# Interface swaps in a minibinder against a DUF7716 protein

The starting design was a 65-residue minibinder that rested its loops, fourth strand and first helix against a DUF7716 domain-containing protein from Vibrio nigripulchritudo.

Target sequence: MYLPKKNKLTFSDLSKIIIESNDLNLGTFCIYTTNSDVIISERTDVYIDDYPTGDEEGEDLFSDFVIEHNLELLYYGDQFVDVINNLRAQNVPLTIENIIIAANFWLENDNFFTFSG

Starting design: MITLELLDYDEENDIYDFLYRAPQSIAFVRIKREPDGKLTFRFFYSRLVAYQKKRIRAMVREALA

Co-folded model of the target and the binder:
């Protein structure tokens, strides 16, 4: 299944695609949003696009699409895959609600969320 | 634990170098205080998303206040 690059999705839409697919190539793309200050919810607007490149000093250089639409990097694809795999490893249902909890926790703590049980 | 450690201060150019450490993240952050007082941030050898950069900027501003 291909992710629709450069198209507006809700975080719920993205989560449903992830839940319904066992072999998703998400780790090769990044997740962008319009405002990363806002706590992720089901309605959060997201976009899928390529990884940024690097300048000579290793700082991210974002694509014209990202710059022109004033998008912000929400997650590197492989980081988000790590969050999802951590959920699977905890024997916790892979639901939209649980994905949102884990995703917000990682952003706030730079660490994986451990569900009780 | 999330920490921000001052590694170096270049007084002549008013440049600070910090090391940001977190359980799943590490970054080198350079800040230049411009003559007008504005801070210019550069992130080196780092994989930081926008939320993390905003946190680091806030931590630096508090440290330099």
């Amino acid at each position: 299944m291909y992710l629709p690059k450069k198209n507006k999705l809700t975080f719920s839409d993205l989560s449903k695609i992830i839940i319904e697919s066992n072999d998703l190539n998400l780790g090769t793309f990044c997740i962008y949003t319009t405002n990363s200050d806002v706590i992720i919810s089901e309605r959060t607007d997201v976009y899928i696009d390529d990884y940024p490149t690097g300048d000579e000093e290793g700082e991210d250089l974002f694509s014209d699409f990202v710059i022109e639409h004033n998008l912000e990097l929400l997650y590197y694809g492989d980081q988000f895959v790590d969050v999802i795999n951590n959920l699977r490893a905890q024997n916790v249902p892979l639901t939209i609600e649980n994905i949102i909890i884990a995703a917000n926790f990682w952003l706030e703590n730079d660490n994986f969320f451990t569900f009780s049980g | 634990m999330i920490t921000l450690e001052l590694l170096d201060y270049d007084e002549e150019n008013d440049i600070y170098d910090f090391l940001y450490r977190a359980p799943q993240s590490i970054a080198f952050v350079r800040i230049k205080r411009e003559p007008d007082g504005k801070l210019t941030f550069r992130f080196f050898y780092s994989r930081l998303v926008a939320y993390q950069k905003k946190r680091i900027r806030a931590m630096v501003r508090e440290a330099l206040a």

Binder V49 lay against target residues L73 to Y76, and the binder loop at positions 22 to 25 met target D110, N111 and F112. Salt bridges joined binder R42 to target E57 and E59, R47 to D78, K54 to D37 and E72, and R55 to D110. All structures and effects on binding were computed, not measured. Every swap was made in the binder.

## 1. Positions 22 and 47

With A to M at position 22 and R to E at position 47, predicted binding came out far weaker than for the starting design. No reliable pose emerged. Replacing the partner of target D78 with an acid plausibly caused repulsion, although methionine may also have crowded target D110.

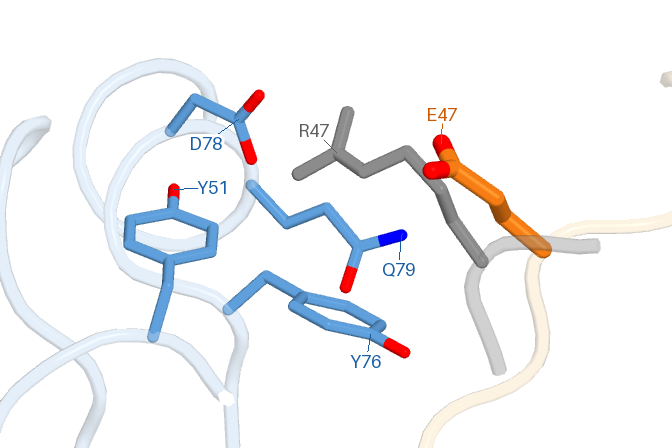
R to E at position 47 (old side chain gray, new orange), with target Y76, D78 and Q79 in blue. The close-ups each come from a single predicted structure, whose polar contacts are dashed; the text goes by what most predictions agree on, which may be fewer bonds.

## 2. Positions 38, 42 and 44

The mutant combining K to E at position 38, R to L at 42 and F to P at 44 was predicted to be beneficial. L42 gave up both salt bridges but still touched target E59, P44 only grazed the target, and position 38 made no lasting contact. Binder Y45 gained a backbone hydrogen bond with target G58, perhaps because proline reshaped the loop. This mutant became the running best.

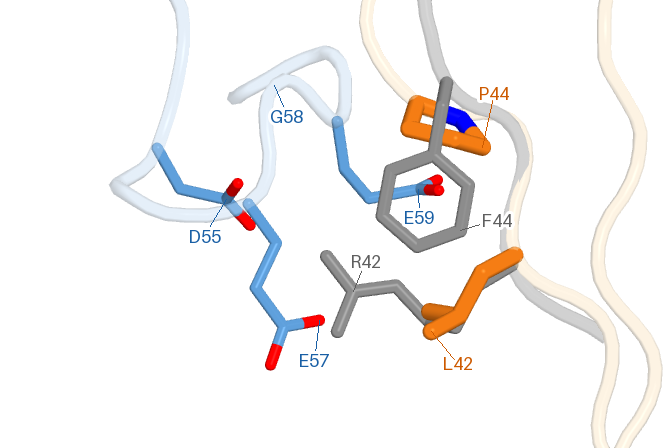
R to L at position 42 and F to P at 44, beside target E57, G58 and E59.

## 3. Positions 43 and 49

Relative to the running best, F to Y at position 43 with V to N at 49 was predicted to strongly disfavor complex formation. Valine had covered target L73 to Y76, whereas polar asparagine reached only L73 and the L74 backbone, probably a poor exchange on a hydrophobic patch. Position 43 also lost its backbone hydrogen bond to target E59.

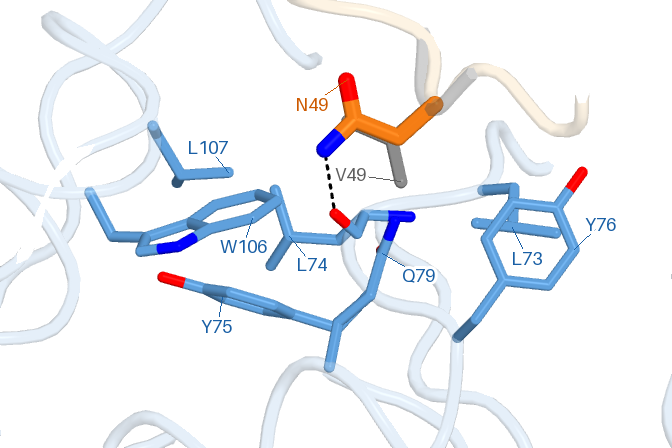
V to N at position 49, against target L73 to Y76.

## 4. Positions 43 and 54

Upon swapping F to Y at position 43 and K to R at 54, the modelled complex formed far less readily. Arginine preserved the links to target S36, D37 and E72. Suspicion therefore fell on the tyrosine, which again lacked the backbone bond to target E59.

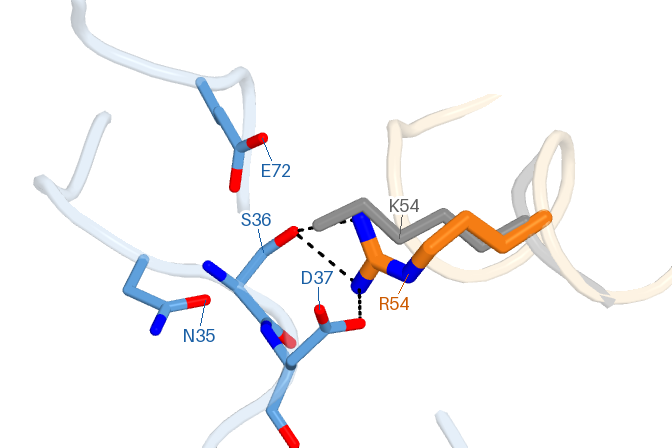
K to R at position 54, near target S36, D37 and E72.

## 5. Positions 42, 47 and 50

When introduced together, L to T at position 42, R to E at 47 and A to E at 50 impaired predicted binding. T42 and E50 kept their predecessors' contacts. E47 still lay on target Y76 but faced D78 with a like charge, the likeliest cost.

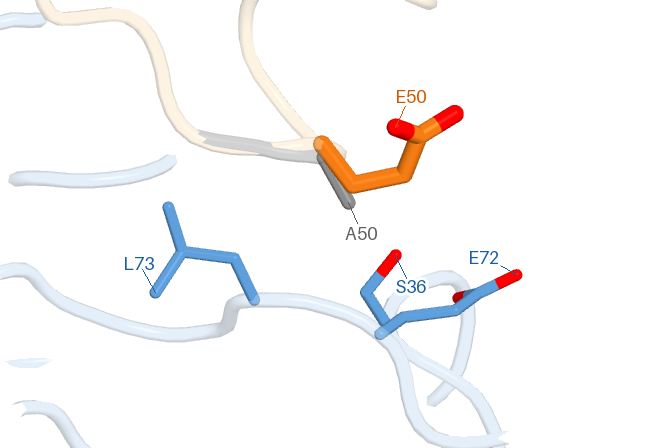
A to E at position 50, beside target E72 and L73.

## 6. Positions 45, 47 and 52

With Y to D at position 45, R to E at 47 and Q to R at 52, computed binding was far weaker than for the running best. The mutant could not be placed reliably. The original residues had engaged target G58, D78 and D110, respectively, and two new acids probably suited this acidic surface poorly.

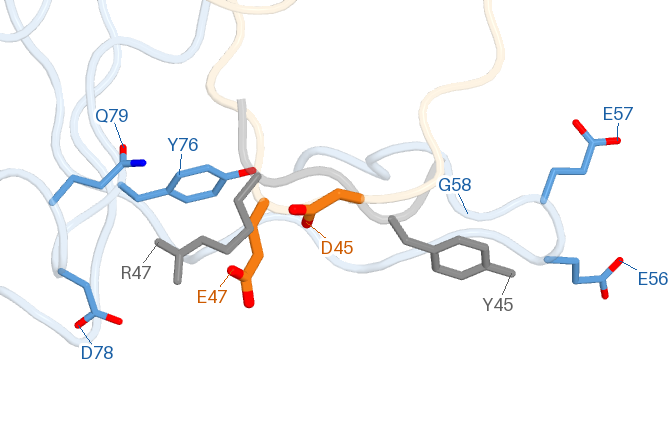
Y to D at position 45 and R to E at 47, near target E57, G58, Y76 and D78.

## 7. Positions 23, 24 and 55

For P to R at position 23, Q to N at 24 and R to T at 55, the computed verdict was severely detrimental. All three original residues had touched the target stretch from L107 to F112. Threonine was presumably too short to replace arginine's hydrogen bonds, but no dependable pose was available to check this.

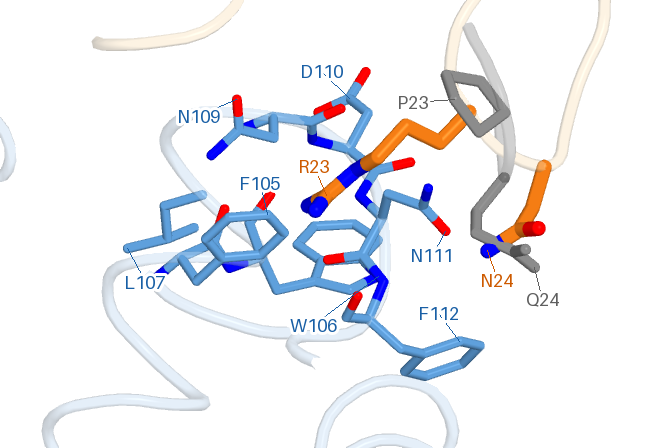
P to R at position 23 and Q to N at 24, overlaid on the earlier pose near target D110 to F112.

## 8. Positions 22 and 56

Compared with the running best, A to G at position 22 with I to A at 56 was predicted to favor complex formation. Glycine largely withdrew from target D110, while the backbones of binder Q24 and S25 gained hydrogen bonds to it and binder Y20 lost one. Binder L48 also lost its bond to target Y76. Glycine's flexibility may have let the loop settle around the aspartate, although position 56, without a stable target contact, could have acted indirectly. Both swaps were carried forward.

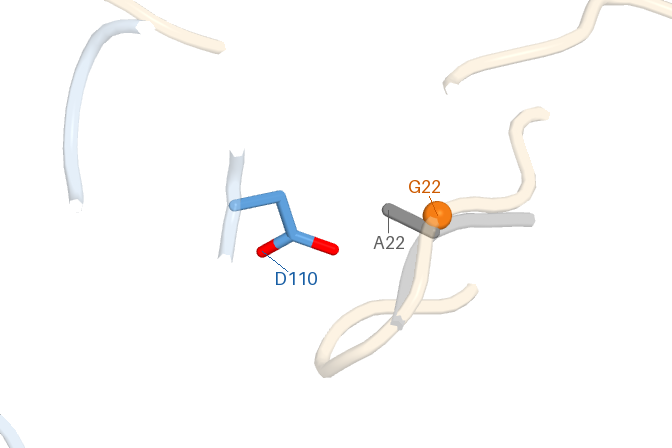
A to G at position 22, next to target D110.

## 9. Positions 23, 43 and 51

After swapping P to R at position 23, F to W at 43 and Y to I at 51, the modelled complex formed less readily. Isoleucine retained contact with target L107 but lost S36 and the hydrogen bond to E108, a plausible cause. W43 kept the backbone bond to target E59, and R23 still touched target N111.

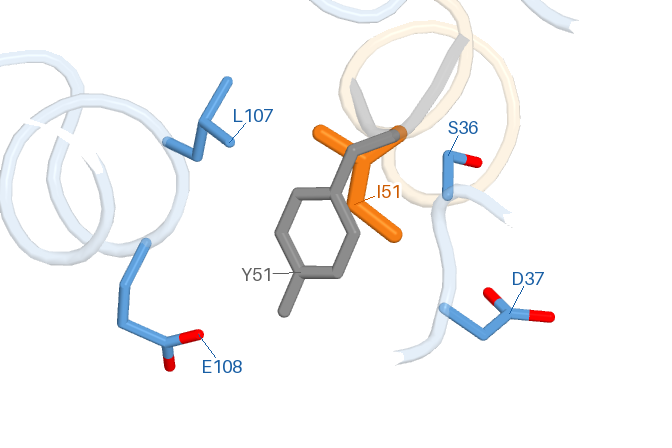
Y to I at position 51, among target S36, L107 and E108.

## 10. Positions 44 and 47

Introducing P to D at position 44 and R to Y at 47 weakened predicted binding. Tyrosine lay against target Y76, D78 and Q79, but offered D78 a hydrogen bond in place of a salt bridge. Losing that charge pair, or placing an acid near target E57, may have outweighed the added packing.

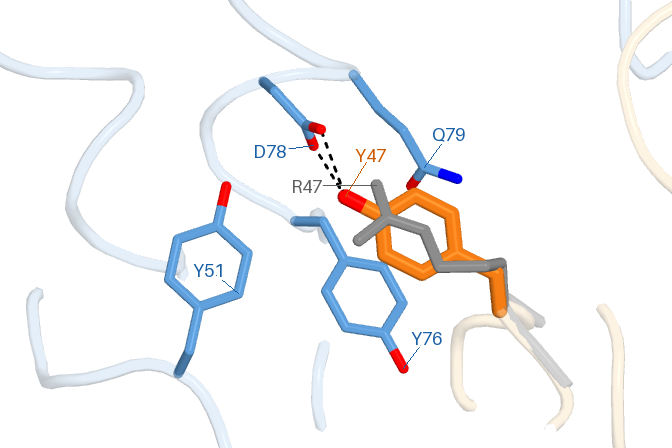
R to Y at position 47, with target Y76, D78 and Q79.

## 11. Positions 42, 48 and 49

With L to H at position 42, L to P at 48 and V to E at 49, predicted binding came out much weaker. No credible pose remained. Glutamate would have brought a charge onto the target's L73 to Y76 patch, and proline may have distorted the supporting binder loop.

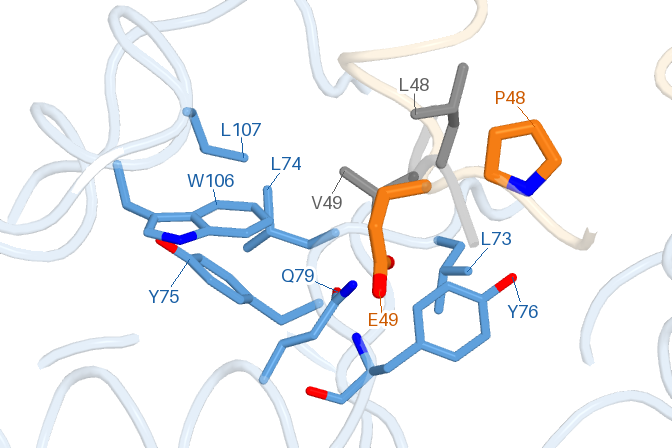
L to P at position 48 and V to E at 49, overlaid on the earlier pose by target L73 to Y76.

## 12. Positions 47, 48 and 49

The mutant carrying R to N at position 47, L to Y at 48 and V to S at 49 was computed to be highly detrimental. Its placement was uncertain, but small polar residues probably could replace neither the salt bridge to target D78 nor valine's hydrophobic packing.

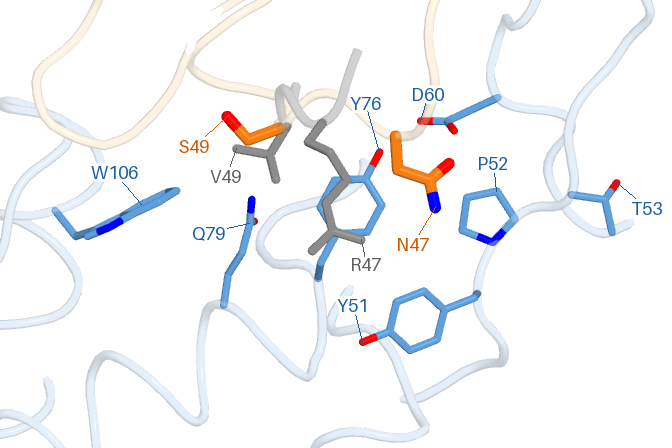
R to N at position 47 and V to S at 49, overlaid on the earlier pose near target Y76, Q79 and W106.

## 13. Positions 23 and 51

Relative to the running best, P to Q at position 23 with Y to E at 51 was expected to disfavor complex formation. E51 still touched target L107, but likely repelled target E108, to which tyrosine had hydrogen-bonded. Q23 exchanged packing against target D110 for a backbone hydrogen bond.

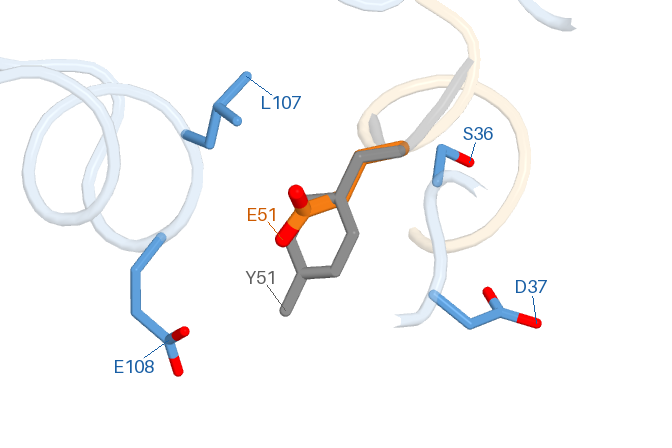
Y to E at position 51, near target S36, L107 and E108.

## 14. Positions 41, 47 and 55

Upon swapping F to L at position 41, R to L at 47 and R to K at 55, the modelled complex formed much less readily. L47 kept only target Y76, losing D78 and Q79. K55 gained a salt bridge to target E108 but released the L107 backbone. Position 41 had no persistent target contact, so any effect there was presumably indirect.

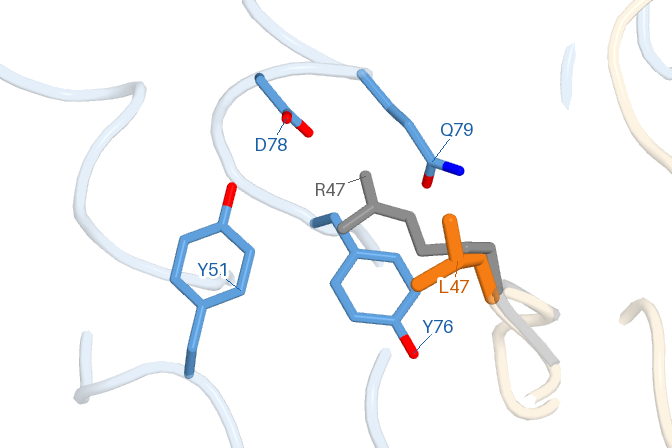
R to L at position 47, beside target Y76, D78 and Q79.

## 15. Positions 43 and 51

When introduced into the binder, F to Y at position 43 and Y to L at 51 greatly impaired predicted binding. Leucine held only target L107. The backbone bonds from binder positions 43 and 45 to target E59 and G58 both disappeared, suggesting that the added hydroxyl displaced this loop.

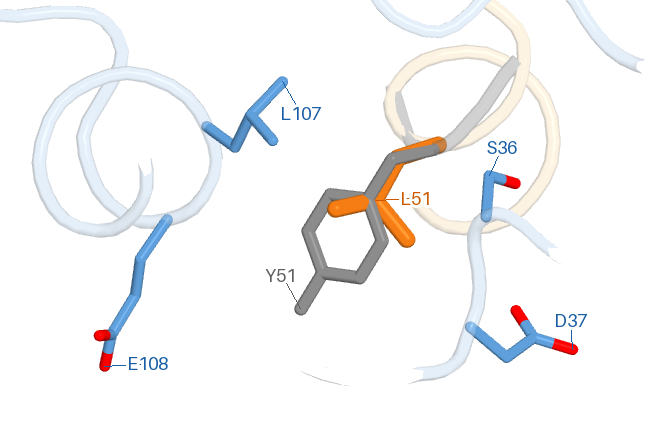
Y to L at position 51, with target S36, L107 and E108.

## 16. Positions 24, 44 and 51

With Q to K at position 24, P to H at 44 and Y to R at 51, computed binding was weaker than for the running best. K24 kept its backbone bonds to target D110 but lost the hydrogen bond to N111, and H44 remained peripheral. R51 formed a salt bridge with target E108, which may not have repaid the lost packing against S36 and L107.

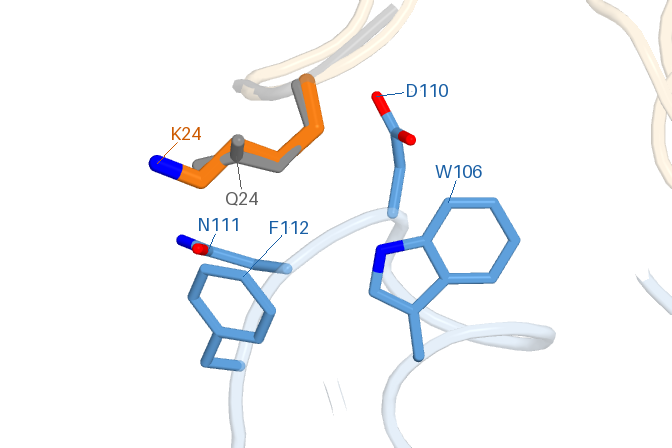
Q to K at position 24, by target D110, N111 and F112.

## 17. Positions 23 and 53

For P to H at position 23 and K to A at 53, the predicted effect was detrimental. Alanine removed a salt bridge to target D60, and histidine traded packing against target D110 for a backbone hydrogen bond. Either change could have been responsible.

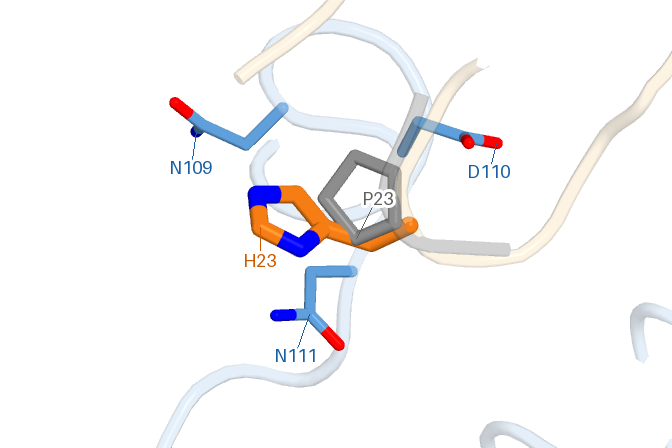
P to H at position 23, near target N109, D110 and N111.

## What the target wants from a binder

The best design overall was mutant 8, predicted to bind better than the start. It carried A to G at position 22, K to E at 38, R to L at 42, F to P at 44 and I to A at 56.

Final design: MITLELLDYDEENDIYDFLYRGPQSIAFVRIKREPDGELTFLFPYSRLVAYQKKRARAMVREALA

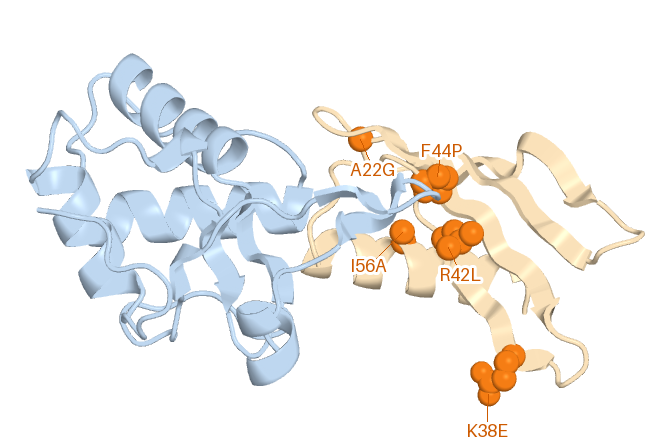
The final complex, with the target pale blue, the binder pale orange and the changed side chains as orange spheres.

Because swaps always came in groups, preferences at single positions remained inferences. The predictions favored a hydrophobic valine at binder position 49, on target L73 to Y76, with basic residues nearby: R47 for target D78, K53 for D60, K54 for D37 and E72, and R55 for the backbone of L107 and E108. They also favored tyrosine at binder position 51, which combined packing with a hydrogen bond.

Two binder loops supplied backbone hydrogen bonds. The loop at target D110 fared best with G22, P23 and Q24, and the loop at target G58 and E59 with F43 and P44, preceded by L42. The predictions argued against polar residues at position 49, tyrosine at 43, and replacing binder P23, R47 or Y51, including with acids that would face target D78 or E108.